An arginine, long, flexible and positively charged, stands on one helix of the target, a monooxygenase from Actinomycetes. Around it lie a second helix, several strands and an alanine-rich loop. The binder is a nanobody whose three variable loops are CDR1, CDR2 and CDR3, and each chain is numbered sequentially rather than by an antibody scheme. All structures and binding changes here are a computational model's predictions, not observations.

Target sequence: MTDNGITLIDAWELPEDRIEESIARWRERVGLIHAAPGFRDARLHRRLFPESRFGLVNVAHWDSIEARDEALANPSFTASAATATSYATVHGGWYEVAAEFLDAGTR

Starting nanobody: QVQLQESGGGLVQAGGSLRLSCAASGSIPSNVYMTWYRQAPGKQREWVATMYSGGLKRYASSVEGRFTLSRDNAKNTVYLQMNSLKPEDTAVYYCNLDTGFPFYWGQGTQVTVSS

The two are predicted to dock like this:
């Protein structure tokens, strides 16, 4: 069996004028945590059309939930504490691969 | 929006117990978790324990067996029961909600364990 790890998907509802700030903050966070053991990759998606409900969608892959827990607890991989903000609403969850379709030689 | 409120700190003698609370208002998405951190004077922040919204619990090795997470589902509140407290447990304890943009509230709650 192939080890597919675990997928984190977060979708944010946020004001249009906060999208660039949120991308910058995401870059800061991933710029630290990507070096942690068990991180695989992450990609942040910006909506193409203003009628889409979610301004940003993050898709990240980790070896396990435990690896991410350990990374978040380690100050070497996390930013200092920041004051919480309530301008965004997050919808998300953890997923495993249930099915996939890949063309030969496409990567 | 979710807001968190920490409580339950205080002064206790070594060997004693305290219960910390982290209460959330509003709905918590399934991928988020409530995490306890602590920071002693002059030291870096240290992870203590995590409760996932689905009920999975994890503990730092320094507290495992002495600290216990529990949950009141009706109140969206996670408790940290701290037993057999040691002077080394003296710190400000912070509750955190991590959704990809970590959140921290206020000043935390002070726990002081006298020898």
């Amino acid at each position: 069996m192939t080890d597919n790890g675990i997928t984190l998907i977060d979708a944010w509802e946020l004001p249009e004028d906060r999208i660039e700030e949120s991308i910058a903050r995401w870059r800061e966070r991933v710029g630290l945590i990507h070096a942690a053991p068990g991180f695989r990759d992450a990609r942040l998606h910006r909506r193409l059309f203003p009628e889409s409900r979610f301004g940003l969608v993050n898709v990240a892959h980790w070896d396990s939930i435990e690896a991410r827990d350990e990374a978040l607890a380690n100050p070497s991989f996390t930013a200092s504490a920041a004051t919480a903000t309530s301008y965004a609403t997050v919808h998300g969850g953890w997923y495993e691969v249930a099915a996939e379709f890949l063309d030969a030689g496409t990567r | 929006q979710v807001q968190l409120q920490e409580s339950g700190g205080g002064l206790v003698q070594a060997g004693g117990s305290l219960r910390l609370s982290c209460a959330a208002s509003g709905s918590i998405p399934s991928n988020v978790y409530m995490t306890w951190y602590r920071q002693a004077p002059g030291k870096q922040r240290e992870w203590v324990a995590t409760m996932y919204s689905g009920g999975l619990k994890r503990y730092a090795s320094s507290v495992e067996g002495r600290f216990t997470l529990s949950r009141d589902n009706a109140k969206n509140t996670v408790y940290l029961q701290m037993n057999s407290l040691k002077p080394e447990d003296t710190a400000v304890y912070y509750c955190n909600l991590d959704t990809g943009f970590p959140f921290y509230w206020g000043q935390g709650t002070q726990v002081t364990v006298s020898s």

Each candidate is built on the best design so far, the current lead, and compared with it.

We begin with N31D in the binder's CDR1 and R58K in its CDR2. The starting design has no reliable pose, so neither old residue has known contacts. The variant is predicted to bind worse. It has no reliable pose either, leaving no structural explanation, and both changes are dropped.

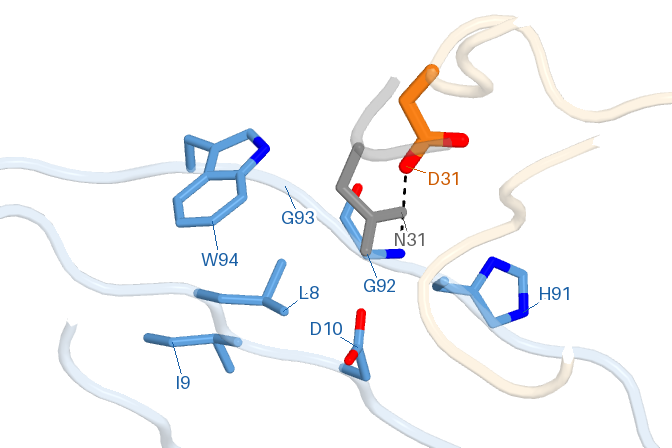
N31D near target D10, H91 and W94, with the old side chain gray, the new one orange and target residues blue. Each close-up shows one of several predicted models, with close polar atoms joined by dashes; the discussion ignores those that don't recur across predictions.

P102A replaces a CDR3 proline whose contacts are likewise unknown. Of the two designs, the better predicted binder is the variant, which becomes the current lead. A credible pose emerges, with A102 just brushing target R25, A82 and A84. Such light contact suggests that the benefit comes from freeing the loop of proline's rigid ring.

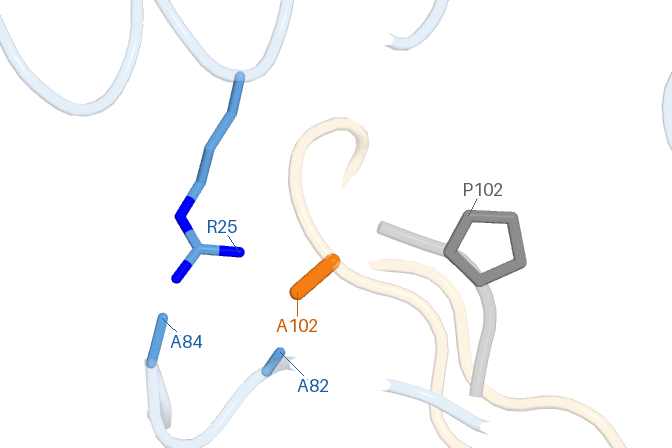
P102A beside target R25, A82 and A84, with the old binder laid onto the new pose.

The next candidate pairs T50F in CDR2 with D98I in CDR3. Binder T50 grazes target D69, while binder D98 forms a salt bridge, a pairing of opposite charges, with target R29. Together the changes appear strongly detrimental to predicted binding and are discarded. The pose becomes uncertain. Isoleucine cannot make that salt bridge, but the phenylalanine could also be responsible.

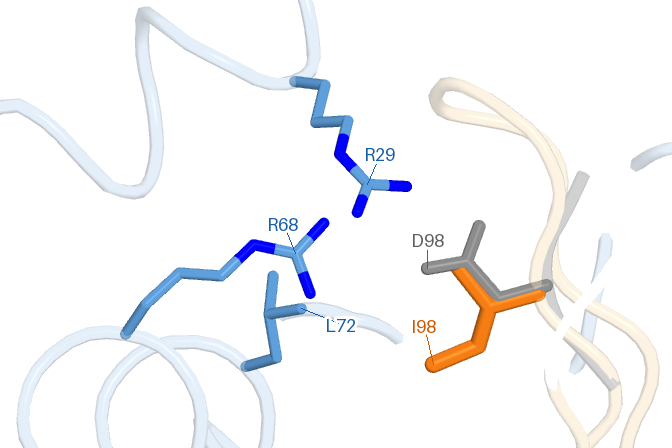
D98I near target R29, R68 and L72, with the variant laid onto the earlier pose.

T50W changes only the threonine that grazes target D69. It makes the nanobody bind worse in the model, so T50 stays. Again no dependable pose results, perhaps because a bulky ring does not fit here.

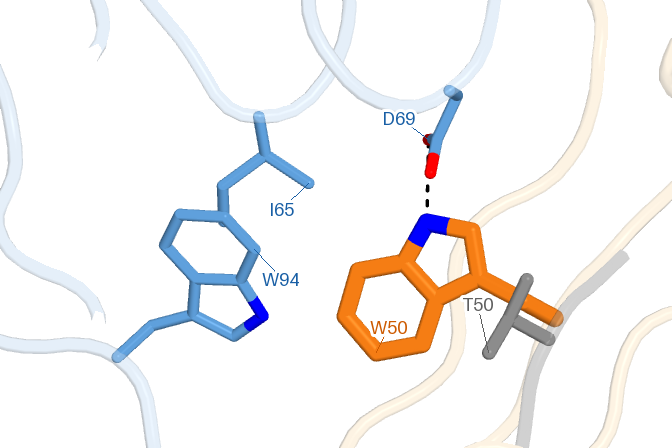
T50W near target I65, D69 and W94.

A102K puts lysine where the binder's alanine lightly touches target R25, A82 and A84. This variant is expected to bind far worse and is set aside. Its placement is unresolved, but a long, positive side chain plausibly suffers from crowding or from repulsion by R25.

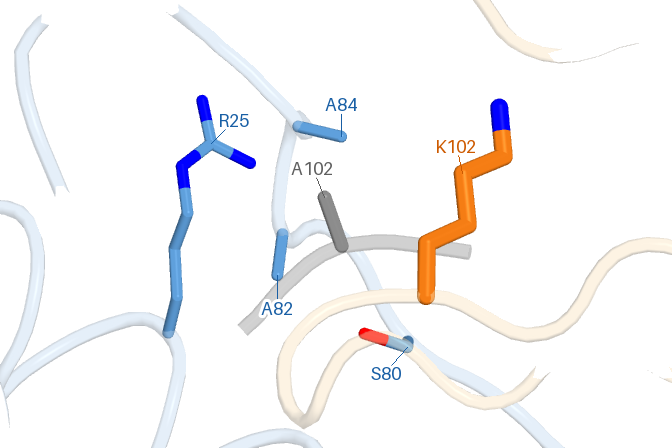
A102K near target R25, S80, A82 and A84.

Y52K replaces a CDR2 tyrosine that hydrogen-bonds to target D69 and rests against target W94. The current lead is by far the better predicted binder of the two. The variant has no trustworthy pose. Lysine could in principle pair with D69, but it probably cannot replace a flat ring against tryptophan.

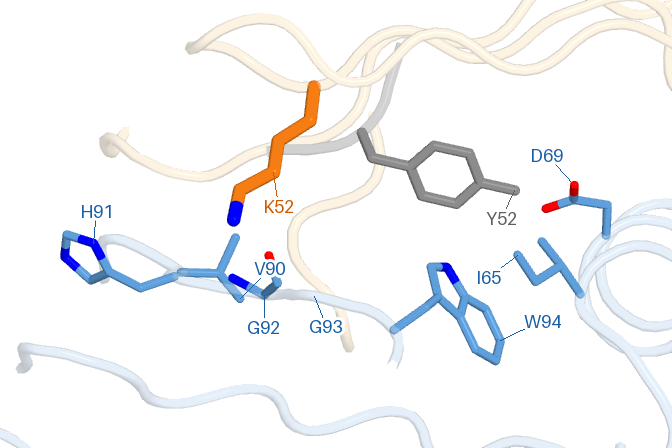
Y52K near target D69 and W94, with the variant laid onto the earlier pose.

F103I alters a CDR3 phenylalanine lying against target R29. The change appears beneficial to computed binding and is carried forward. I103 still meets R29 and adds a backbone-to-backbone hydrogen bond with target A81. Binder Y104 now packs against A81 too, while binder F101 leaves target R25. Since the new bond involves no side chain, isoleucine may help by letting the loop settle differently.

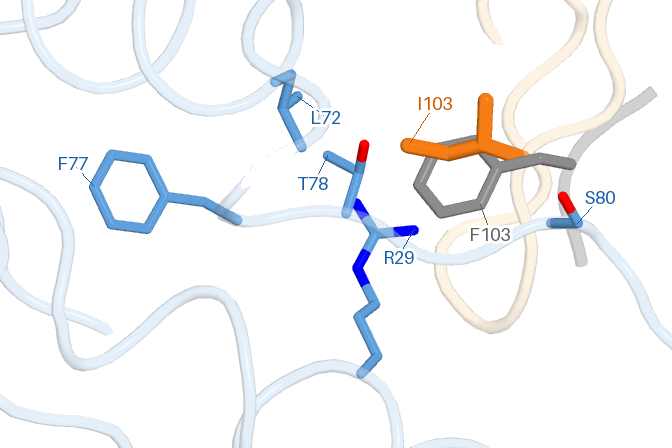
F103I among target R29, L72, T78 and S80.

Y33W in CDR1 comes together with F101L in CDR3. Binder Y33 hydrogen-bonds to target D10 and packs against V90, and binder F101 contacts target W12, S22, W26 and L56. The pair makes the nanobody a better predicted binder, and both join the current lead. W33 lies across target L8, G92 and W94, while L101 meets target W12, W26 and T85. Binder T99 gains a hydrogen bond to T85, and binder Y104 moves from target A81 to A82. A broad ring may suit the strand surface, where glycine leaves room, but neither change can be credited separately.

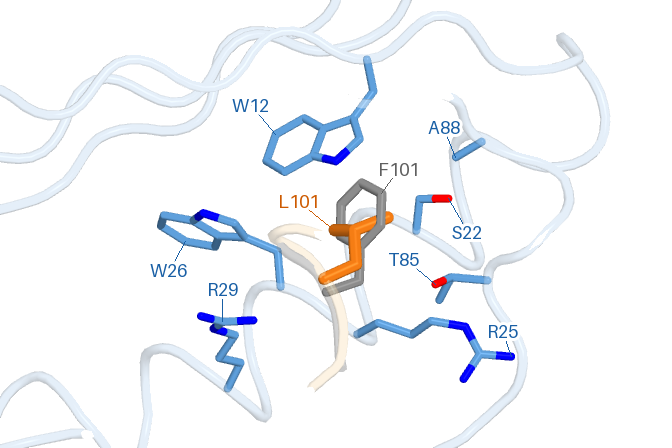
F101L among target W12, S22, W26 and T85.

Y52I returns to the binder tyrosine resting on target W94. The variant is predicted to bind far worse, so tyrosine remains. The pose shifts, I52 lands on target D69 and L72, and binder residues 99, 101 and 104 all lose contacts with target T85. With both lysine and isoleucine faring badly, the aromatic ring seems to help hold the nanobody in position.

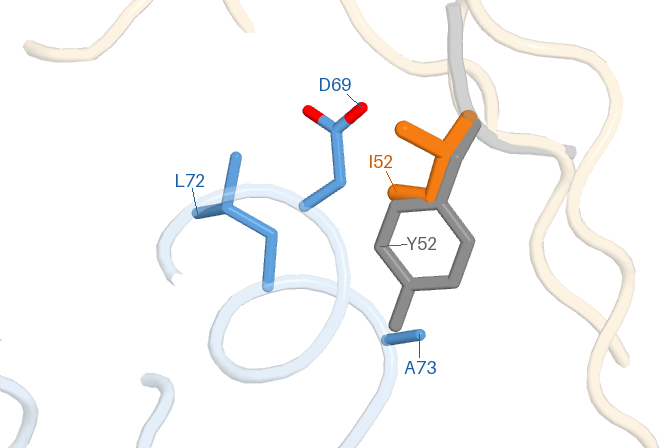
Y52I beside target D69, L72 and A73, with the old binder laid onto the new pose.

I103W enlarges the binder residue that leans on target R29. Neither design is the clearly better binder in the prediction, and the current lead keeps I103. Tryptophan reaches target R29, I33, L72 and T78, and binder L101 trades target W26 for S22. However, hydrogen bonds from binder T99 to target W12 and from binder Y104 to target T85 disappear. Extra packing may simply be offset by losses along the loop.

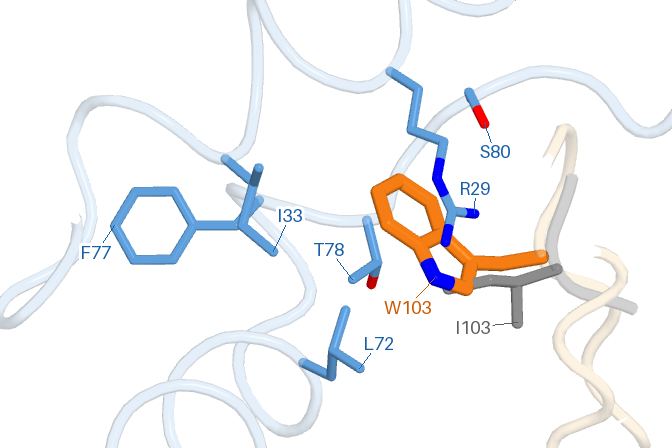
I103W among target R29, I33, L72 and T78.

T99G removes a CDR3 side chain from a residue that hydrogen-bonds to target T85 and, through its backbone, to target W12. The change appears beneficial to modelled binding and is kept. G99 only skims target W12 and V90. Elsewhere, binder V2 gains packing on target A84, I103 recovers its backbone bond with target A81, L101 exchanges target W26 for S22, and Y104 leaves target A82. Glycine's flexibility may let its neighbours fit well enough to outweigh two lost hydrogen bonds.

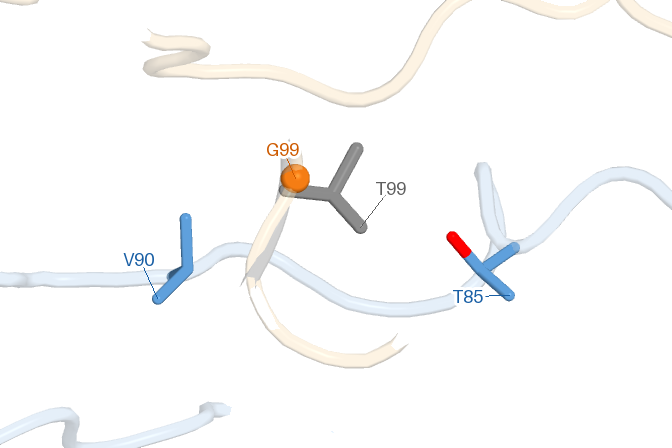
T99G near target T85 and V90.

D98N alters the binder aspartate, which by now forms salt bridges with both target R29 and R68. It makes the nanobody bind far worse by prediction and is rejected. No convincing pose remains. Asparagine is nearly the same shape as aspartate but neutral, so the negative charge is probably what matters.

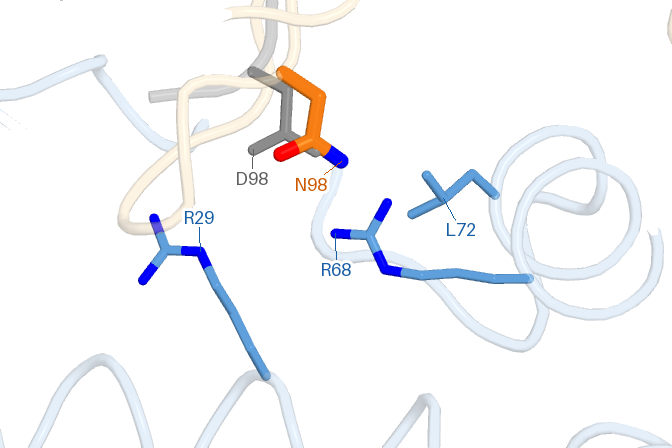
D98N near target R29, R68 and L72.

I103T replaces the isoleucine that packs against target R29 and L72 and shares a backbone bond with target A81. The variant is computed to bind far worse, and isoleucine stays. T103 merely brushes target R29, A79 and A81. Binder W105 loses its contacts with target L72 and T78, and binder V2 leaves target A84. Threonine is branched like isoleucine, but likely too small and polar for this spot.

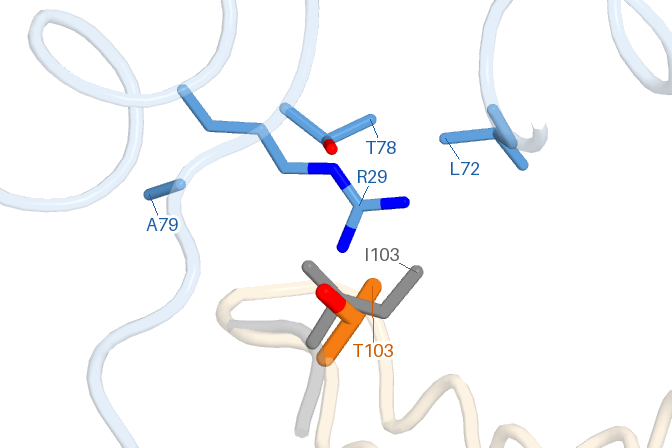
I103T among target R29, L72, T78 and A79.

D98W puts tryptophan in place of the binder aspartate bridging target R29 and R68. Of the two designs, the current lead is much the better predicted binder. The variant cannot be placed with confidence. Aromatic rings can stack on arginine, but here that seems no substitute for a compact negative charge.

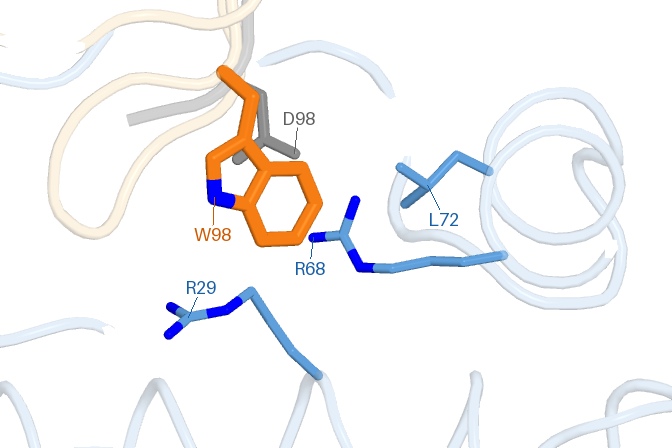
D98W near target R29, R68 and L72.

S30T adds a methyl group to a CDR1 serine that sits against target T89. The change appears inconsequential for predicted binding, so serine is retained. T30 makes only glancing contact with target A88, T89 and V90, suggesting that the methyl finds little to grip.

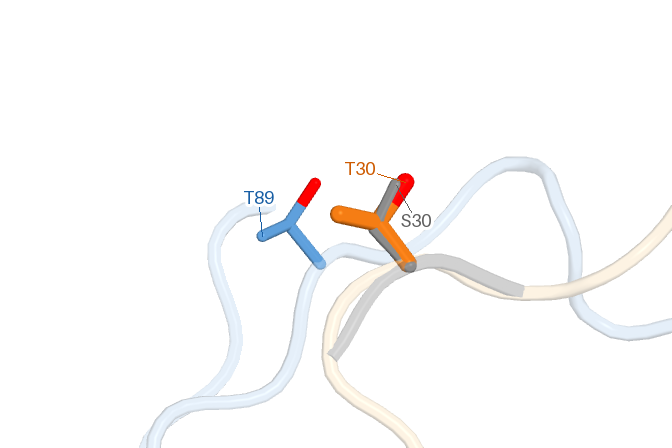
S30T beside target T89.

L101M and I103M arrive together in CDR3. Binder L101 contacts target W12 and S22, while I103 packs against target R29 and L72 and bonds to the A81 backbone. The pair makes the nanobody a far worse predicted binder, and neither change is kept. In a shifted pose, M101 adds target Y87, but M103 retains only L72. Binder V2, N31 and Y37 lose contacts with target A84, V90 and D69, respectively. Flexible methionines may brace the loop less well than branched side chains, though either change could be the cause.

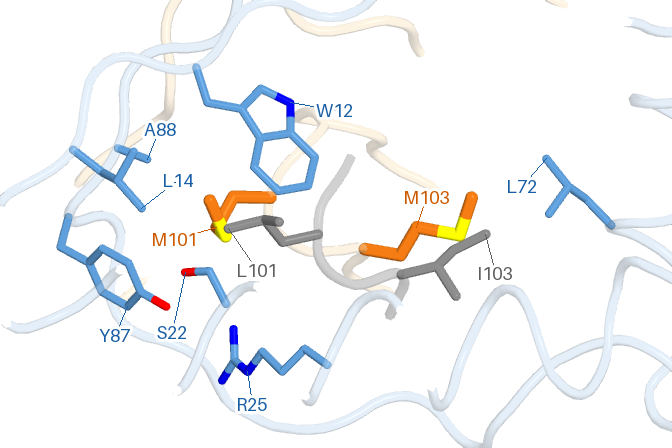
L101M and I103M near target W12, S22, L72 and Y87.

I103N places an amide where the binder's isoleucine meets target R29, L72 and A81. The variant is expected to bind far worse and is dropped. N103 only grazes target R29, L72, A82 and T83. Binder Y104 swaps target A81 for contacts with A84 and T85, while V2 and L101 lose packing. As with threonine, a small polar group seems a poor match for leucine and the hydrocarbon stem of arginine.

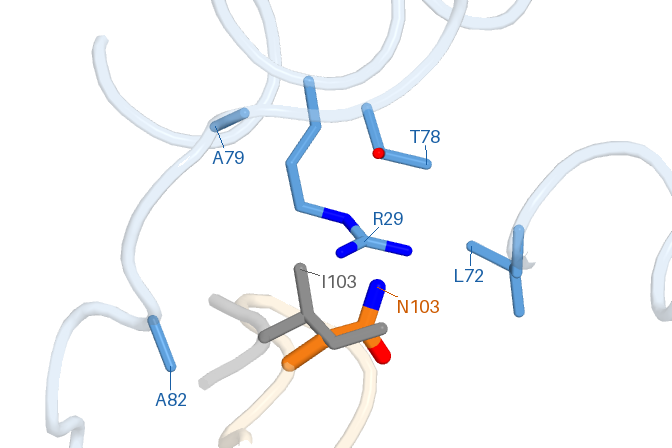
I103N among target R29, L72, T78 and A82.

The best design overall is therefore the lead that emerges from T99G, carrying Y33W, T99G, F101L, P102A and F103I. It is predicted to bind far better than the start, and its modelled interface is confident.

Final nanobody: QVQLQESGGGLVQAGGSLRLSCAASGSIPSNVWMTWYRQAPGKQREWVATMYSGGLKRYASSVEGRFTLSRDNAKNTVYLQMNSLKPEDTAVYYCNLDGGLAIYWGQGTQVTVSS

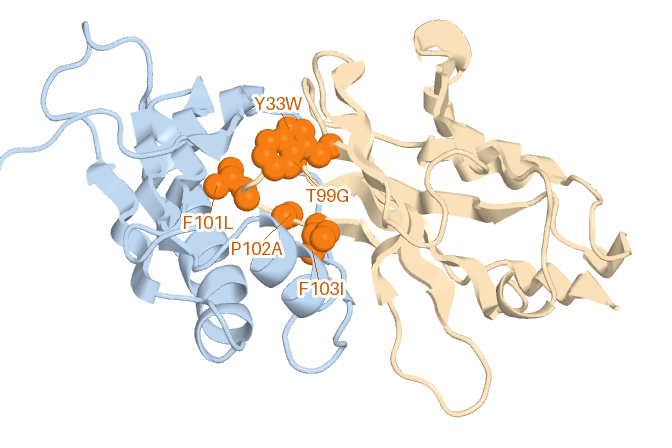
The final complex, with the target pale blue, the binder pale orange and side chains that differ from the start as orange spheres.

For this target, the predictions favor a negative charge at binder position 98, facing target R29 and R68, and a sizeable nonpolar residue at 103, against R29 and L72. Isoleucine serves there, and tryptophan does about as well. They also favor tyrosine at binder position 52, resting on target W94, with glycine at 99 and alanine at 102, which probably help CDR3 settle. Tryptophan at 33 on the target's strands and leucine at 101 against target W12 are supported only as a pair.

Around this core, binder R58 forms salt bridges with target E66 and D69, Y37 and W105 pack against target L72, and Y104 hydrogen-bonds to the backbone of the alanine-rich loop. The predictions argue against neutralizing binder position 98, removing the ring at 52, placing small polar residues at 103, using proline or lysine at 102, putting tryptophan at 50, or introducing methionines at both 101 and 103.